Design review of a nanobody against a DUF2249 domain

A phenylalanine in a loop, flanked nearby by valine and proline, was the landmark of this site on the DUF2249 domain-containing protein from Ignavibacteriota. The binder was a 126-residue nanobody. All structures and binding outcomes here were computational estimates, and none was measured.

Target sequence: MTFTAPEWVKENKTAFEYDAQLDLMKGIHPLNFVLSKMEELQSDEIFVLKTGFVPQPLIDKMNELGYQTFTEVVSTSLFHTYIKK

Starting nanobody: DVQLVESGGGLVQAGGSLRLSCAASGFTYSSYYSYWGRQAPGKGREWVSGINGSGSRTAYASSVKGRFTISRDNAKNTLYLQMNNLKPEDTALYYCVKQVVDWDDSTGSMTPEHYWGQGTQVTVSS

Predicted complex (target, then binder):
Amino acid sequence: MTFTAPEWVKENKTAFEYDAQLDLMKGIHPLNFVLSKMEELQSDEIFVLKTGFVPQPLIDKMNELGYQTFTEVVSTSLFHTYIKK
Amino acid sequence: DVQLVESGGGLVQAGGSLRLSCAASGFTYSSYYSYWGRQAPGKGREWVSGINGSGSRTAYASSVKGRFTISRDNAKNTLYLQMNNLKPEDTALYYCVKQVVDWDDSTGSMTPEHYWGQGTQVTVSS
């Protein structure tokens, strides 16, 4: 069982998904890619970021920029962060 | 210099309750994803319950949902697990984990580091 998702997670279409797990292991960090894709995102669309840990500092950054976020615990080593305008 | 110390374990009869605590020290921030895990004798580690940084969202393994409640007090840097209606299969070493993420604001670099406690034993007799 995972955290209870807000309705907007269920109501909006996923436009982008990015599994950053391997890139993070290689030292390639997702912030700039996420920022670029959020600029392209429509207000009724979602970006999904997949990581092996809760990316709290990135989440905080998205919230500071005015985006809405929700992080789902999929397993002990897999997390999905949903981001919307 | 960082430390997680669990407490509150012990011997309890089936149907009983225990409240575990995990006191954290040496951390600059308390608002990181944290969870309880357990390891029964001769078995692998099992994730039990997790809580987000603010404490506003929780998740539970199906085996404990409805019986266990995770919470946190960020002012005290302490994580809790309220365990009700305990069963013999809940017997395990219970440990807490804090997932800290180092961040470089100029590059967006994220480096996760997991901190583990040594655990507190919970033994449930029939």

Numbering runs sequentially along each chain, without an antibody scheme. In the starting model, the binder's CDR3 loop surrounded that phenylalanine, target Phe53, and reached toward target His29. CDR1 lay against target Val54, Gln56, Val73 and Phe79, and CDR2 faced the target's N-terminus. Every substitution was made in the binder, and each variant was compared with the working design, the best up to that point.

Changing tyrosine 33 to arginine, glutamine 99 to leucine and proline 112 to tyrosine was predicted to impair binding severely. No reliable complex emerged. In CDR1, Tyr33 had covered target Val54, Val73 and Phe79, an unpromising place for a charge. In CDR3, Gln99 and Pro112 had flanked target Phe53, with Gln99 also donating or accepting a hydrogen bond at the target's Val54 backbone, which a leucine side chain cannot do. The three effects could not be separated.

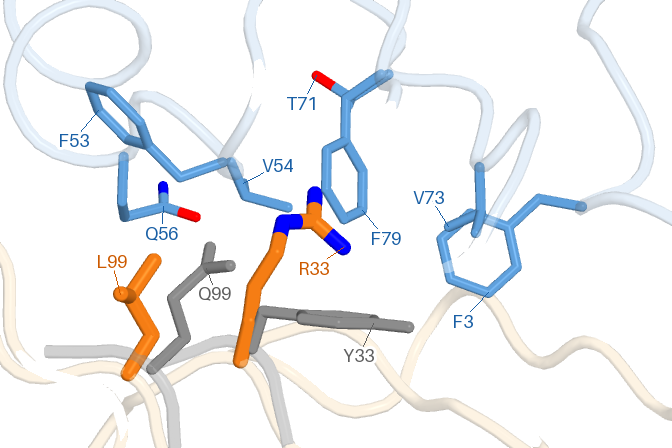
Tyrosine 33 to arginine and glutamine 99 to leucine on the earlier pose near target Phe53, Val54 and Phe79, with old side chains gray, new ones orange and target residues blue. Only one of the repeated predictions is pictured each time, with dashes for its possible hydrogen bonds; the discussion ignores those that don't recur across predictions.

Proline 112 to leucine, taken alone, was classed as strongly affinity-reducing in the prediction. The variant could not be placed with confidence. Leucine is hydrophobic enough to meet target Phe53, so the proline ring's shape, or its restraint of the CDR3 backbone, probably mattered.

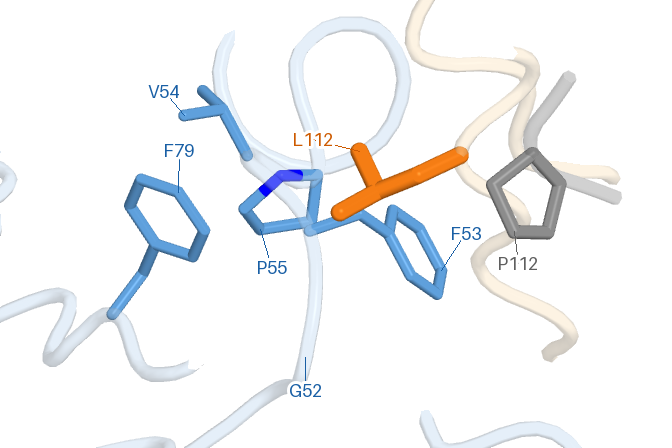
Proline 112 to leucine on the earlier pose, beside target Phe53 and Pro55.

The computed outcome for glycine 50 to isoleucine, glutamine 99 to histidine and valine 101 to asparagine was a large loss. The binding position became uncertain. Isoleucine added bulk where Gly50 of CDR2 had grazed target Phe3, histidine altered the partner of the target's Val54 backbone, and asparagine put a polar group where Val101 had lain against target Phe53 and Pro57. Any of these could have contributed.

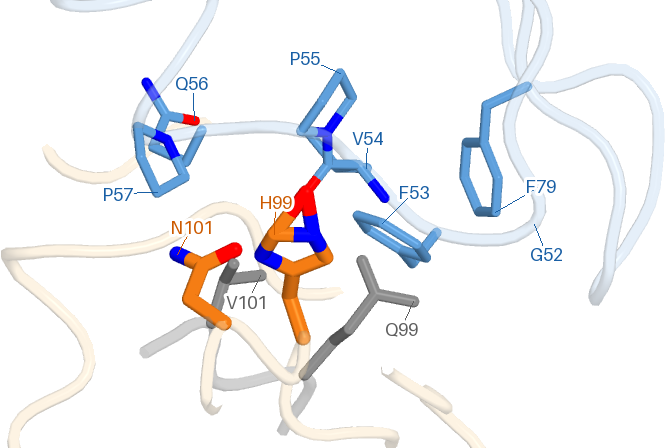
Glutamine 99 to histidine and valine 101 to asparagine near target Phe53, Val54 and Pro57.

Alanine 59 to serine came out about equivalent to the working design in predicted binding and was not kept. Ala59 had rested on target Thr2 and Phe3, whereas serine only brushed Phe3 and Val73. Binder Tyr35 gained contact with target Thr76, while binder Tyr33 and Arg57 gave up some of theirs, apparently an even trade.

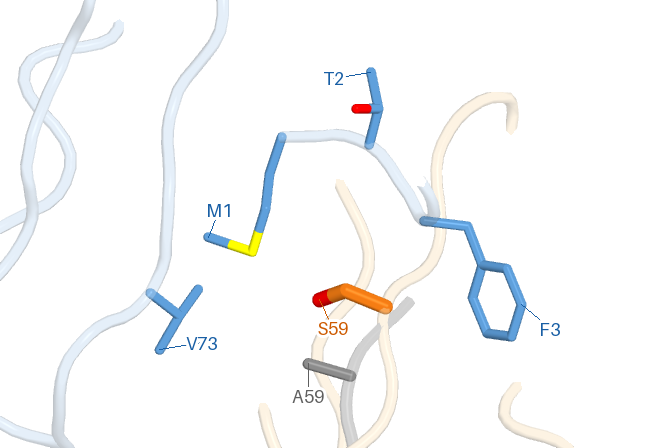
Alanine 59 to serine near target Thr2, Phe3 and Val73.

Modelling methionine 110 to leucine appeared to weaken binding greatly. No dependable pose remained. Met110 of CDR3 had nestled among target Pro30, Phe53, Pro55 and Leu58, with its backbone hydrogen-bonded to target His29. A slender, flexible chain plausibly fitted that hollow better than a branched one.

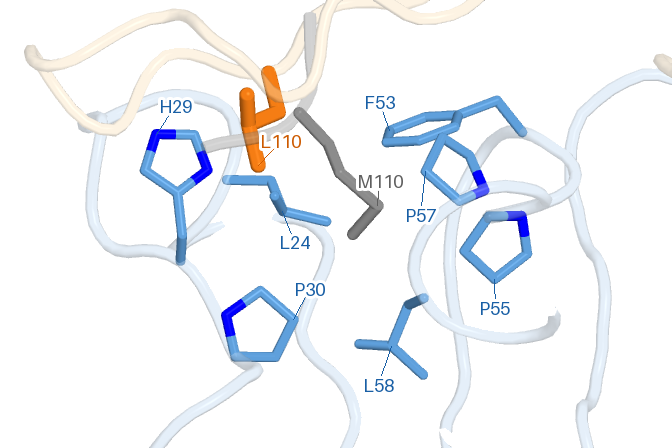
Methionine 110 to leucine on the earlier pose, among target Pro30, Phe53, Pro55 and Leu58.

The variant with glycine 50 to tryptophan, arginine 57 to lysine and glycine 108 to glutamine was a far worse predicted binder than the working design. Its placement was unresolved. Arg57 had touched target Phe3, Pro6 and Phe70 and bonded to the Thr4 backbone. Lysine preserved its charge, but both glycines had been close to the target, so crowding was one possible cause.

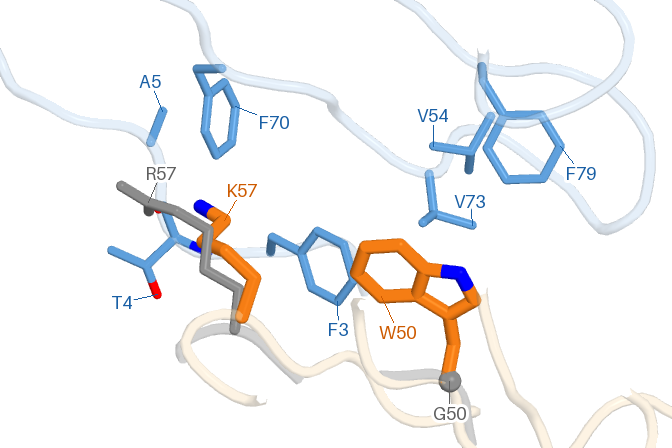
Arginine 57 to lysine and glycine 50 to tryptophan on the earlier pose, near target Phe3, Thr4 and Phe70.

With tyrosine 33 to lysine, isoleucine 51 to tryptophan and serine 109 to asparagine, engagement was expected to fall sharply. There was no credible complex to inspect. A charge again replaced the Tyr33 ring on the hydrophobic patch, but tryptophan also added bulk near target Phe3, and asparagine replaced a serine hydrogen-bonded to target His29, so the cause stayed open.

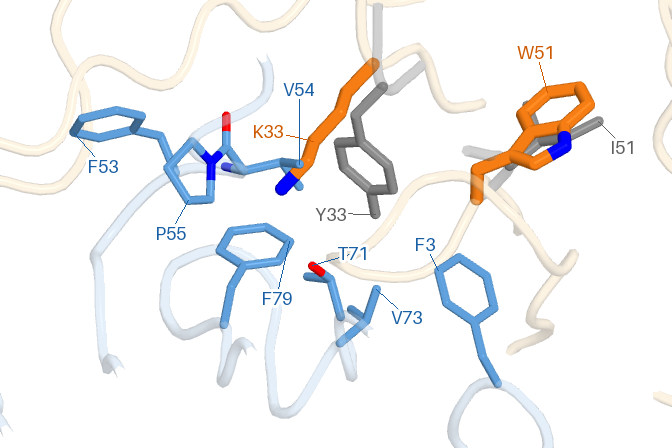
Tyrosine 33 to lysine and isoleucine 51 to tryptophan on the earlier pose, near target Phe3, Val73 and Phe79.

Threonine 58 to glycine was rated affinity-enhancing by the computation and entered the working design. Thr58 of CDR2 had only skimmed target Thr2 and Phe3. Glycine formed a backbone-to-backbone hydrogen bond with Phe3, although binder Arg57 lost its bond to target Thr4. Removing the side chain probably let the two main chains approach more comfortably.

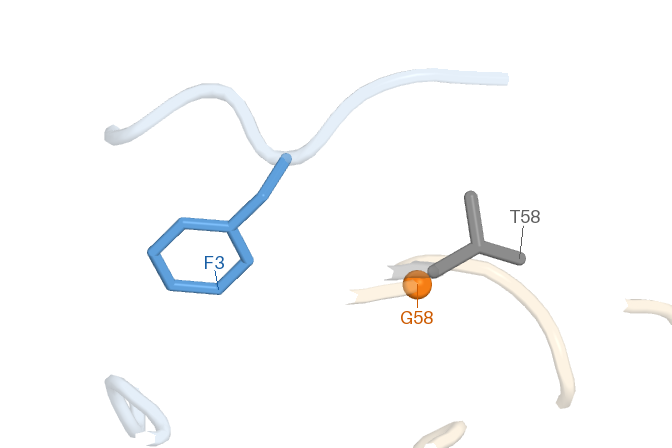
Threonine 58 to glycine beside target Phe3.

Against this working design, tyrosine 32 to asparagine, glycine 58 to aspartate and valine 101 to tryptophan amounted to a heavy predicted loss. No pose could be trusted. Tyr32 had made only light contact with target Gln56. Aspartate restored a side chain at the new backbone contact, and tryptophan may have overfilled the space by target Phe53 and Pro57, though none was tested alone.

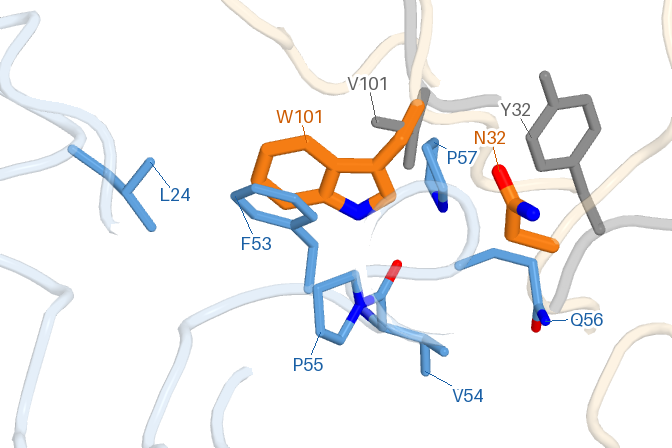
Valine 101 to tryptophan and tyrosine 32 to asparagine on the earlier pose, near target Phe53, Gln56 and Pro57.

Arginine 57 to serine ranked far better in predicted binding and was carried forward. Arginine had lain across target Phe3 and Phe70. In a shifted pose, serine met target Phe70 and Glu72 and hydrogen-bonded to the Val73 backbone. Binder Asn52 gained a bond to the target's Thr71 backbone, and binder Ile51 settled on target Phe3. The small polar residue seemingly let CDR2 reach the backbone of this target strand.

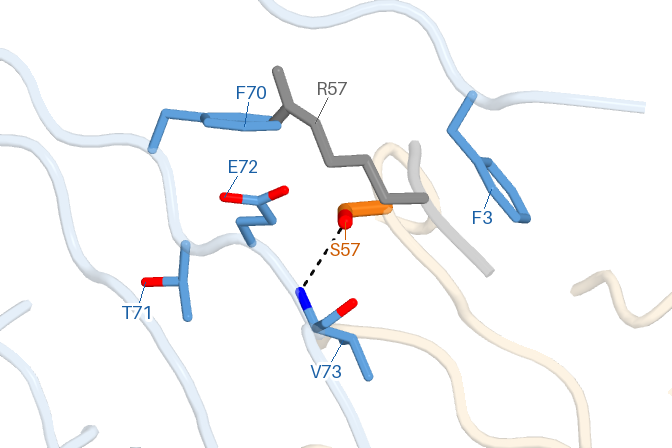
Arginine 57 to serine, with the old binder laid onto the new pose, near target Phe70, Glu72 and Val73.

In the model, glycine 55 to glutamate, valine 101 to phenylalanine and glycine 108 to serine appeared to damage binding badly. The complex was not confidently defined. Gly55 had been marginal to target Phe3, Val101 had fitted against target Phe53 and Pro57, and the Gly108 backbone had bonded to target His29. Every substitution added bulk, but none could be singled out.

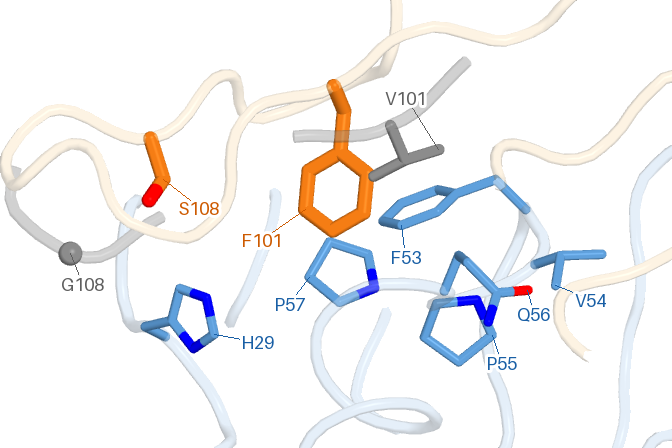
Valine 101 to phenylalanine and glycine 108 to serine near target His29, Phe53 and Pro57.

The asparagine 52 to glutamate variant was predicted to bind far less well than the working design. The pose moved, and glutamate made only a glancing contact with target Gln56 in place of the bond to the Thr71 backbone. Binder Ile51 left target Phe3, and binder Ser57 left target Phe70. In this background, the substitution seemed to unseat CDR2.

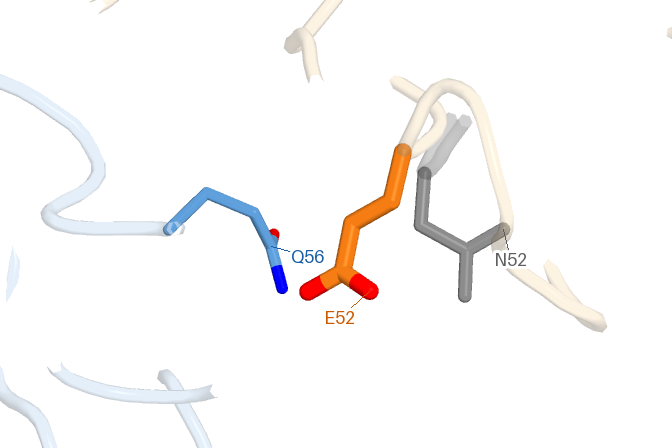
Asparagine 52 to glutamate, with the old binder laid onto the new pose, near target Gln56.

If the binder took on serine 57 to leucine, its engagement was likely to be much weaker. Leucine touched target Phe3, Thr4 and Phe70, but the bond to the target's Val73 backbone vanished, as did that between binder Asn52 and target Thr71. As with arginine, a larger side chain probably held CDR2 away from the strand.

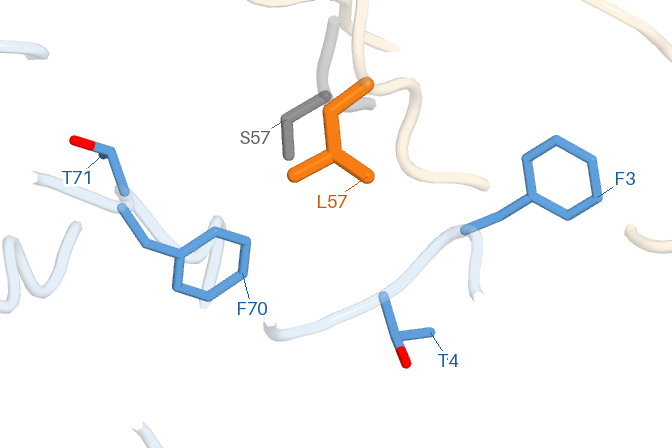
Serine 57 to leucine, with the old binder laid onto the new pose, near target Phe3, Thr4 and Phe70.

Serine 109 to glycine was computed to be roughly affinity-neutral and was not adopted. Serine had by now been resting on target Gly27, and glycine scarcely reached target His29. Binder Trp103 lost contact with His29 and binder Met110 with target Pro57, at little apparent cost. This CDR3 side chain seemed dispensable.

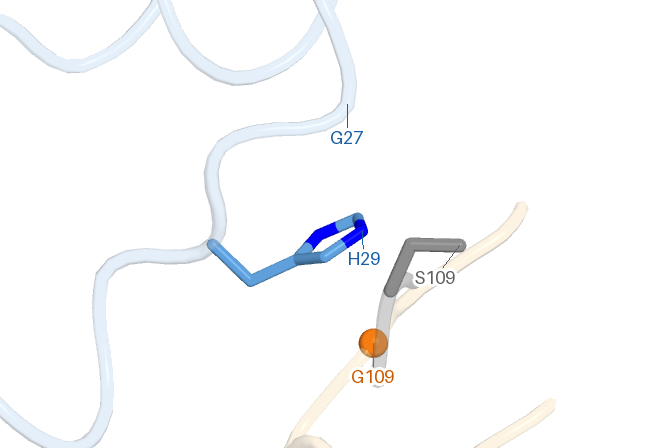
Serine 109 to glycine near target Gly27 and His29.

For glycine 108 to threonine, the predicted result was a large loss. The backbone hydrogen bond to target His29 disappeared, threonine found no steady partner, and binder Ser109 left target Gly27. The loop may have needed a backbone conformation that glycine adopts easily and a branched residue resists.

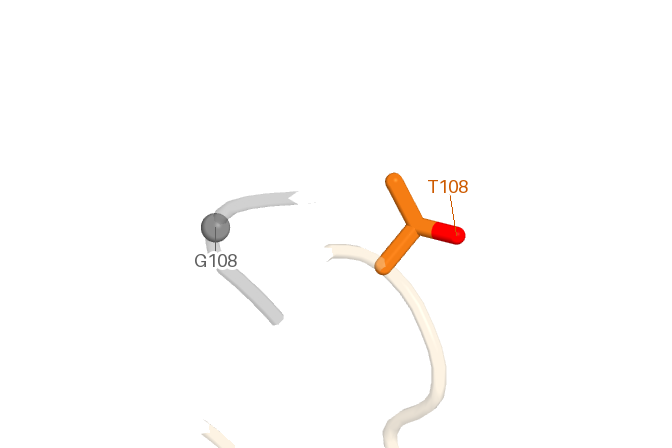
Glycine 108 to threonine, with the old binder laid onto the new pose and no target residue close enough to draw.

Serine 109 to aspartate ranked about level in predicted binding, leaving the working design unchanged. Aspartate lay against target His29 instead of Gly27. The binder's Met110 backbone regained its bond to His29, while the same Trp103 and Met110 contacts were lost as with glycine. The position evidently tolerated a small acidic residue too.

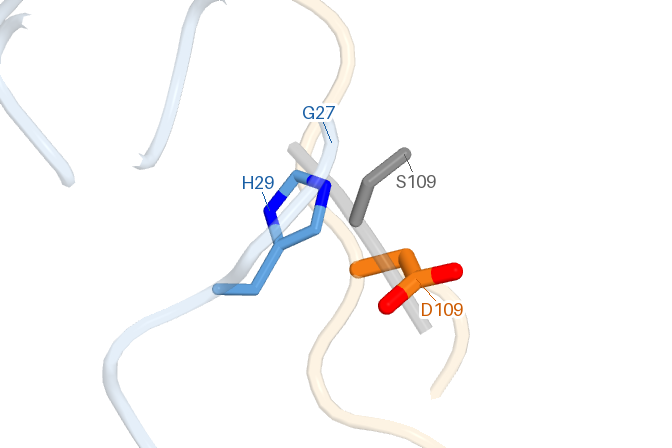
Serine 109 to aspartate near target Gly27 and His29.

Modelled together, serine 31 to glutamine, asparagine 52 to glutamate and glutamine 99 to glutamate appeared to enhance binding, and all three were kept. Gln31, like the serine, only grazed target Gln56, and Glu99 retained the contact with target Phe53 and the bond to the Val54 backbone. Glu52 lay against target Thr71 and Val73, while binder Ser57 took over the bond to the Thr71 backbone. Binder Tyr29 and Ser109 gained hydrogen bonds to target Asp60 and His29, respectively. Since Glu52 alone had fared very poorly, its effect evidently depended on the accompanying substitutions, and the contacts did not explain how.

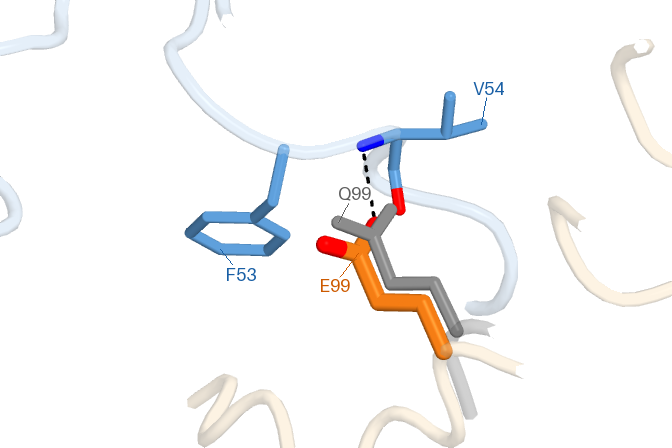
Glutamine 99 to glutamate beside target Phe53 and Val54.

The variant combining glycine 58 to serine, valine 101 to serine and aspartate 105 to glutamate was a much poorer predicted binder. Ser58 made a backbone bond with target Thr2, and Ser101 traded contact with target Pro57 for bonds to the Val54 and Gln56 backbone. Glu105 lost aspartate's faint contact with target Lys61. Binder Tyr29 left target Gln56 and Asp60, and binder Ile51 left target Phe3. The new hydrogen bonds apparently did not repay the lost packing.

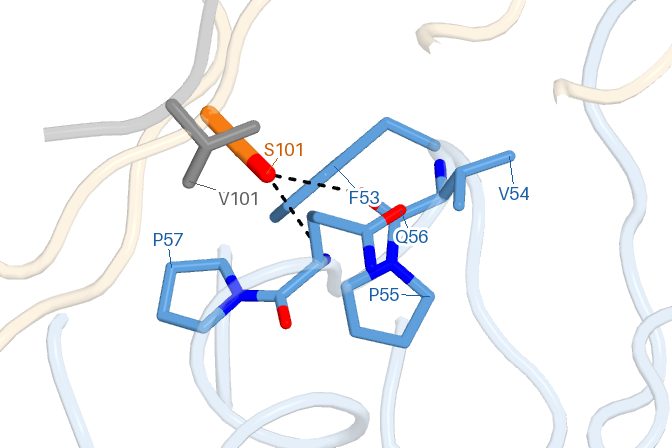
Valine 101 to serine near target Phe53, Val54, Gln56 and Pro57.

Given serine 57 to arginine, methionine 110 to phenylalanine and proline 112 to alanine, binding was expected to deteriorate greatly. No convincing pose was found. Arginine reversed an earlier gain at the target strand, phenylalanine put a rigid ring in the methionine's hollow, and alanine removed the proline beside target Phe53. Their individual shares were unknown.

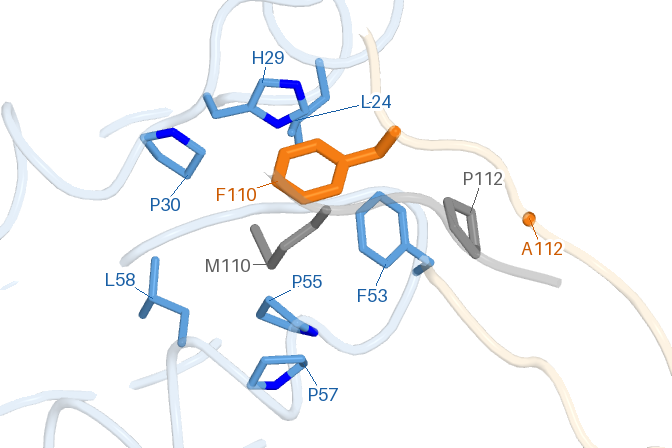
Methionine 110 to phenylalanine and proline 112 to alanine on the earlier pose, near target Pro30, Phe53 and Leu58.

The best design overall carried serine 31 to glutamine, asparagine 52 to glutamate, arginine 57 to serine, threonine 58 to glycine and glutamine 99 to glutamate. It was predicted to bind far better than the start, with a confidently modelled interface.

Final sequence: DVQLVESGGGLVQAGGSLRLSCAASGFTYSQYYSYWGRQAPGKGREWVSGIEGSGSSGAYASSVKGRFTISRDNAKNTLYLQMNNLKPEDTALYYCVKEVVDWDDSTGSMTPEHYWGQGTQVTVSS

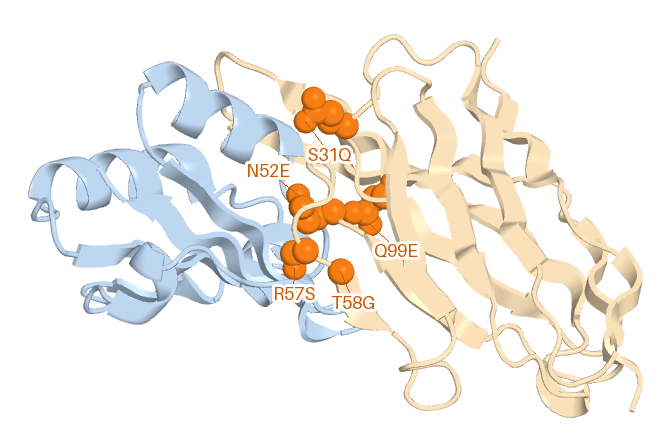
The whole final complex, with the target pale blue, the binder pale orange and side chains that differ from the start as orange spheres.

The predictions favored a closely fitted hydrophobic surround for target Phe53 and its neighbors, supplied by binder Val101, Trp103, Met110 and Pro112. Even leucine was a poor replacement at 110 or 112. Binder Tyr33 covered target Val54, Val73 and Phe79, and glutamine or glutamate at 99 bonded to the target's Val54 backbone, although replacements at 33, 99 and 101 were only tried in combinations. Near target His29, glycine was preferred at binder position 108, while 109 accepted serine, glycine or aspartate.

Along the target strand from Phe70 to Val73, the predictions favored small CDR2 residues, with serine at 57 bonding to the backbone, glycine at 58, and Ile51 left resting on target Phe3. They argued against long side chains at 57, against adding bulk at the interface glycines, and against introducing glutamate at 52 without the substitutions that accompanied it at 31 and 99.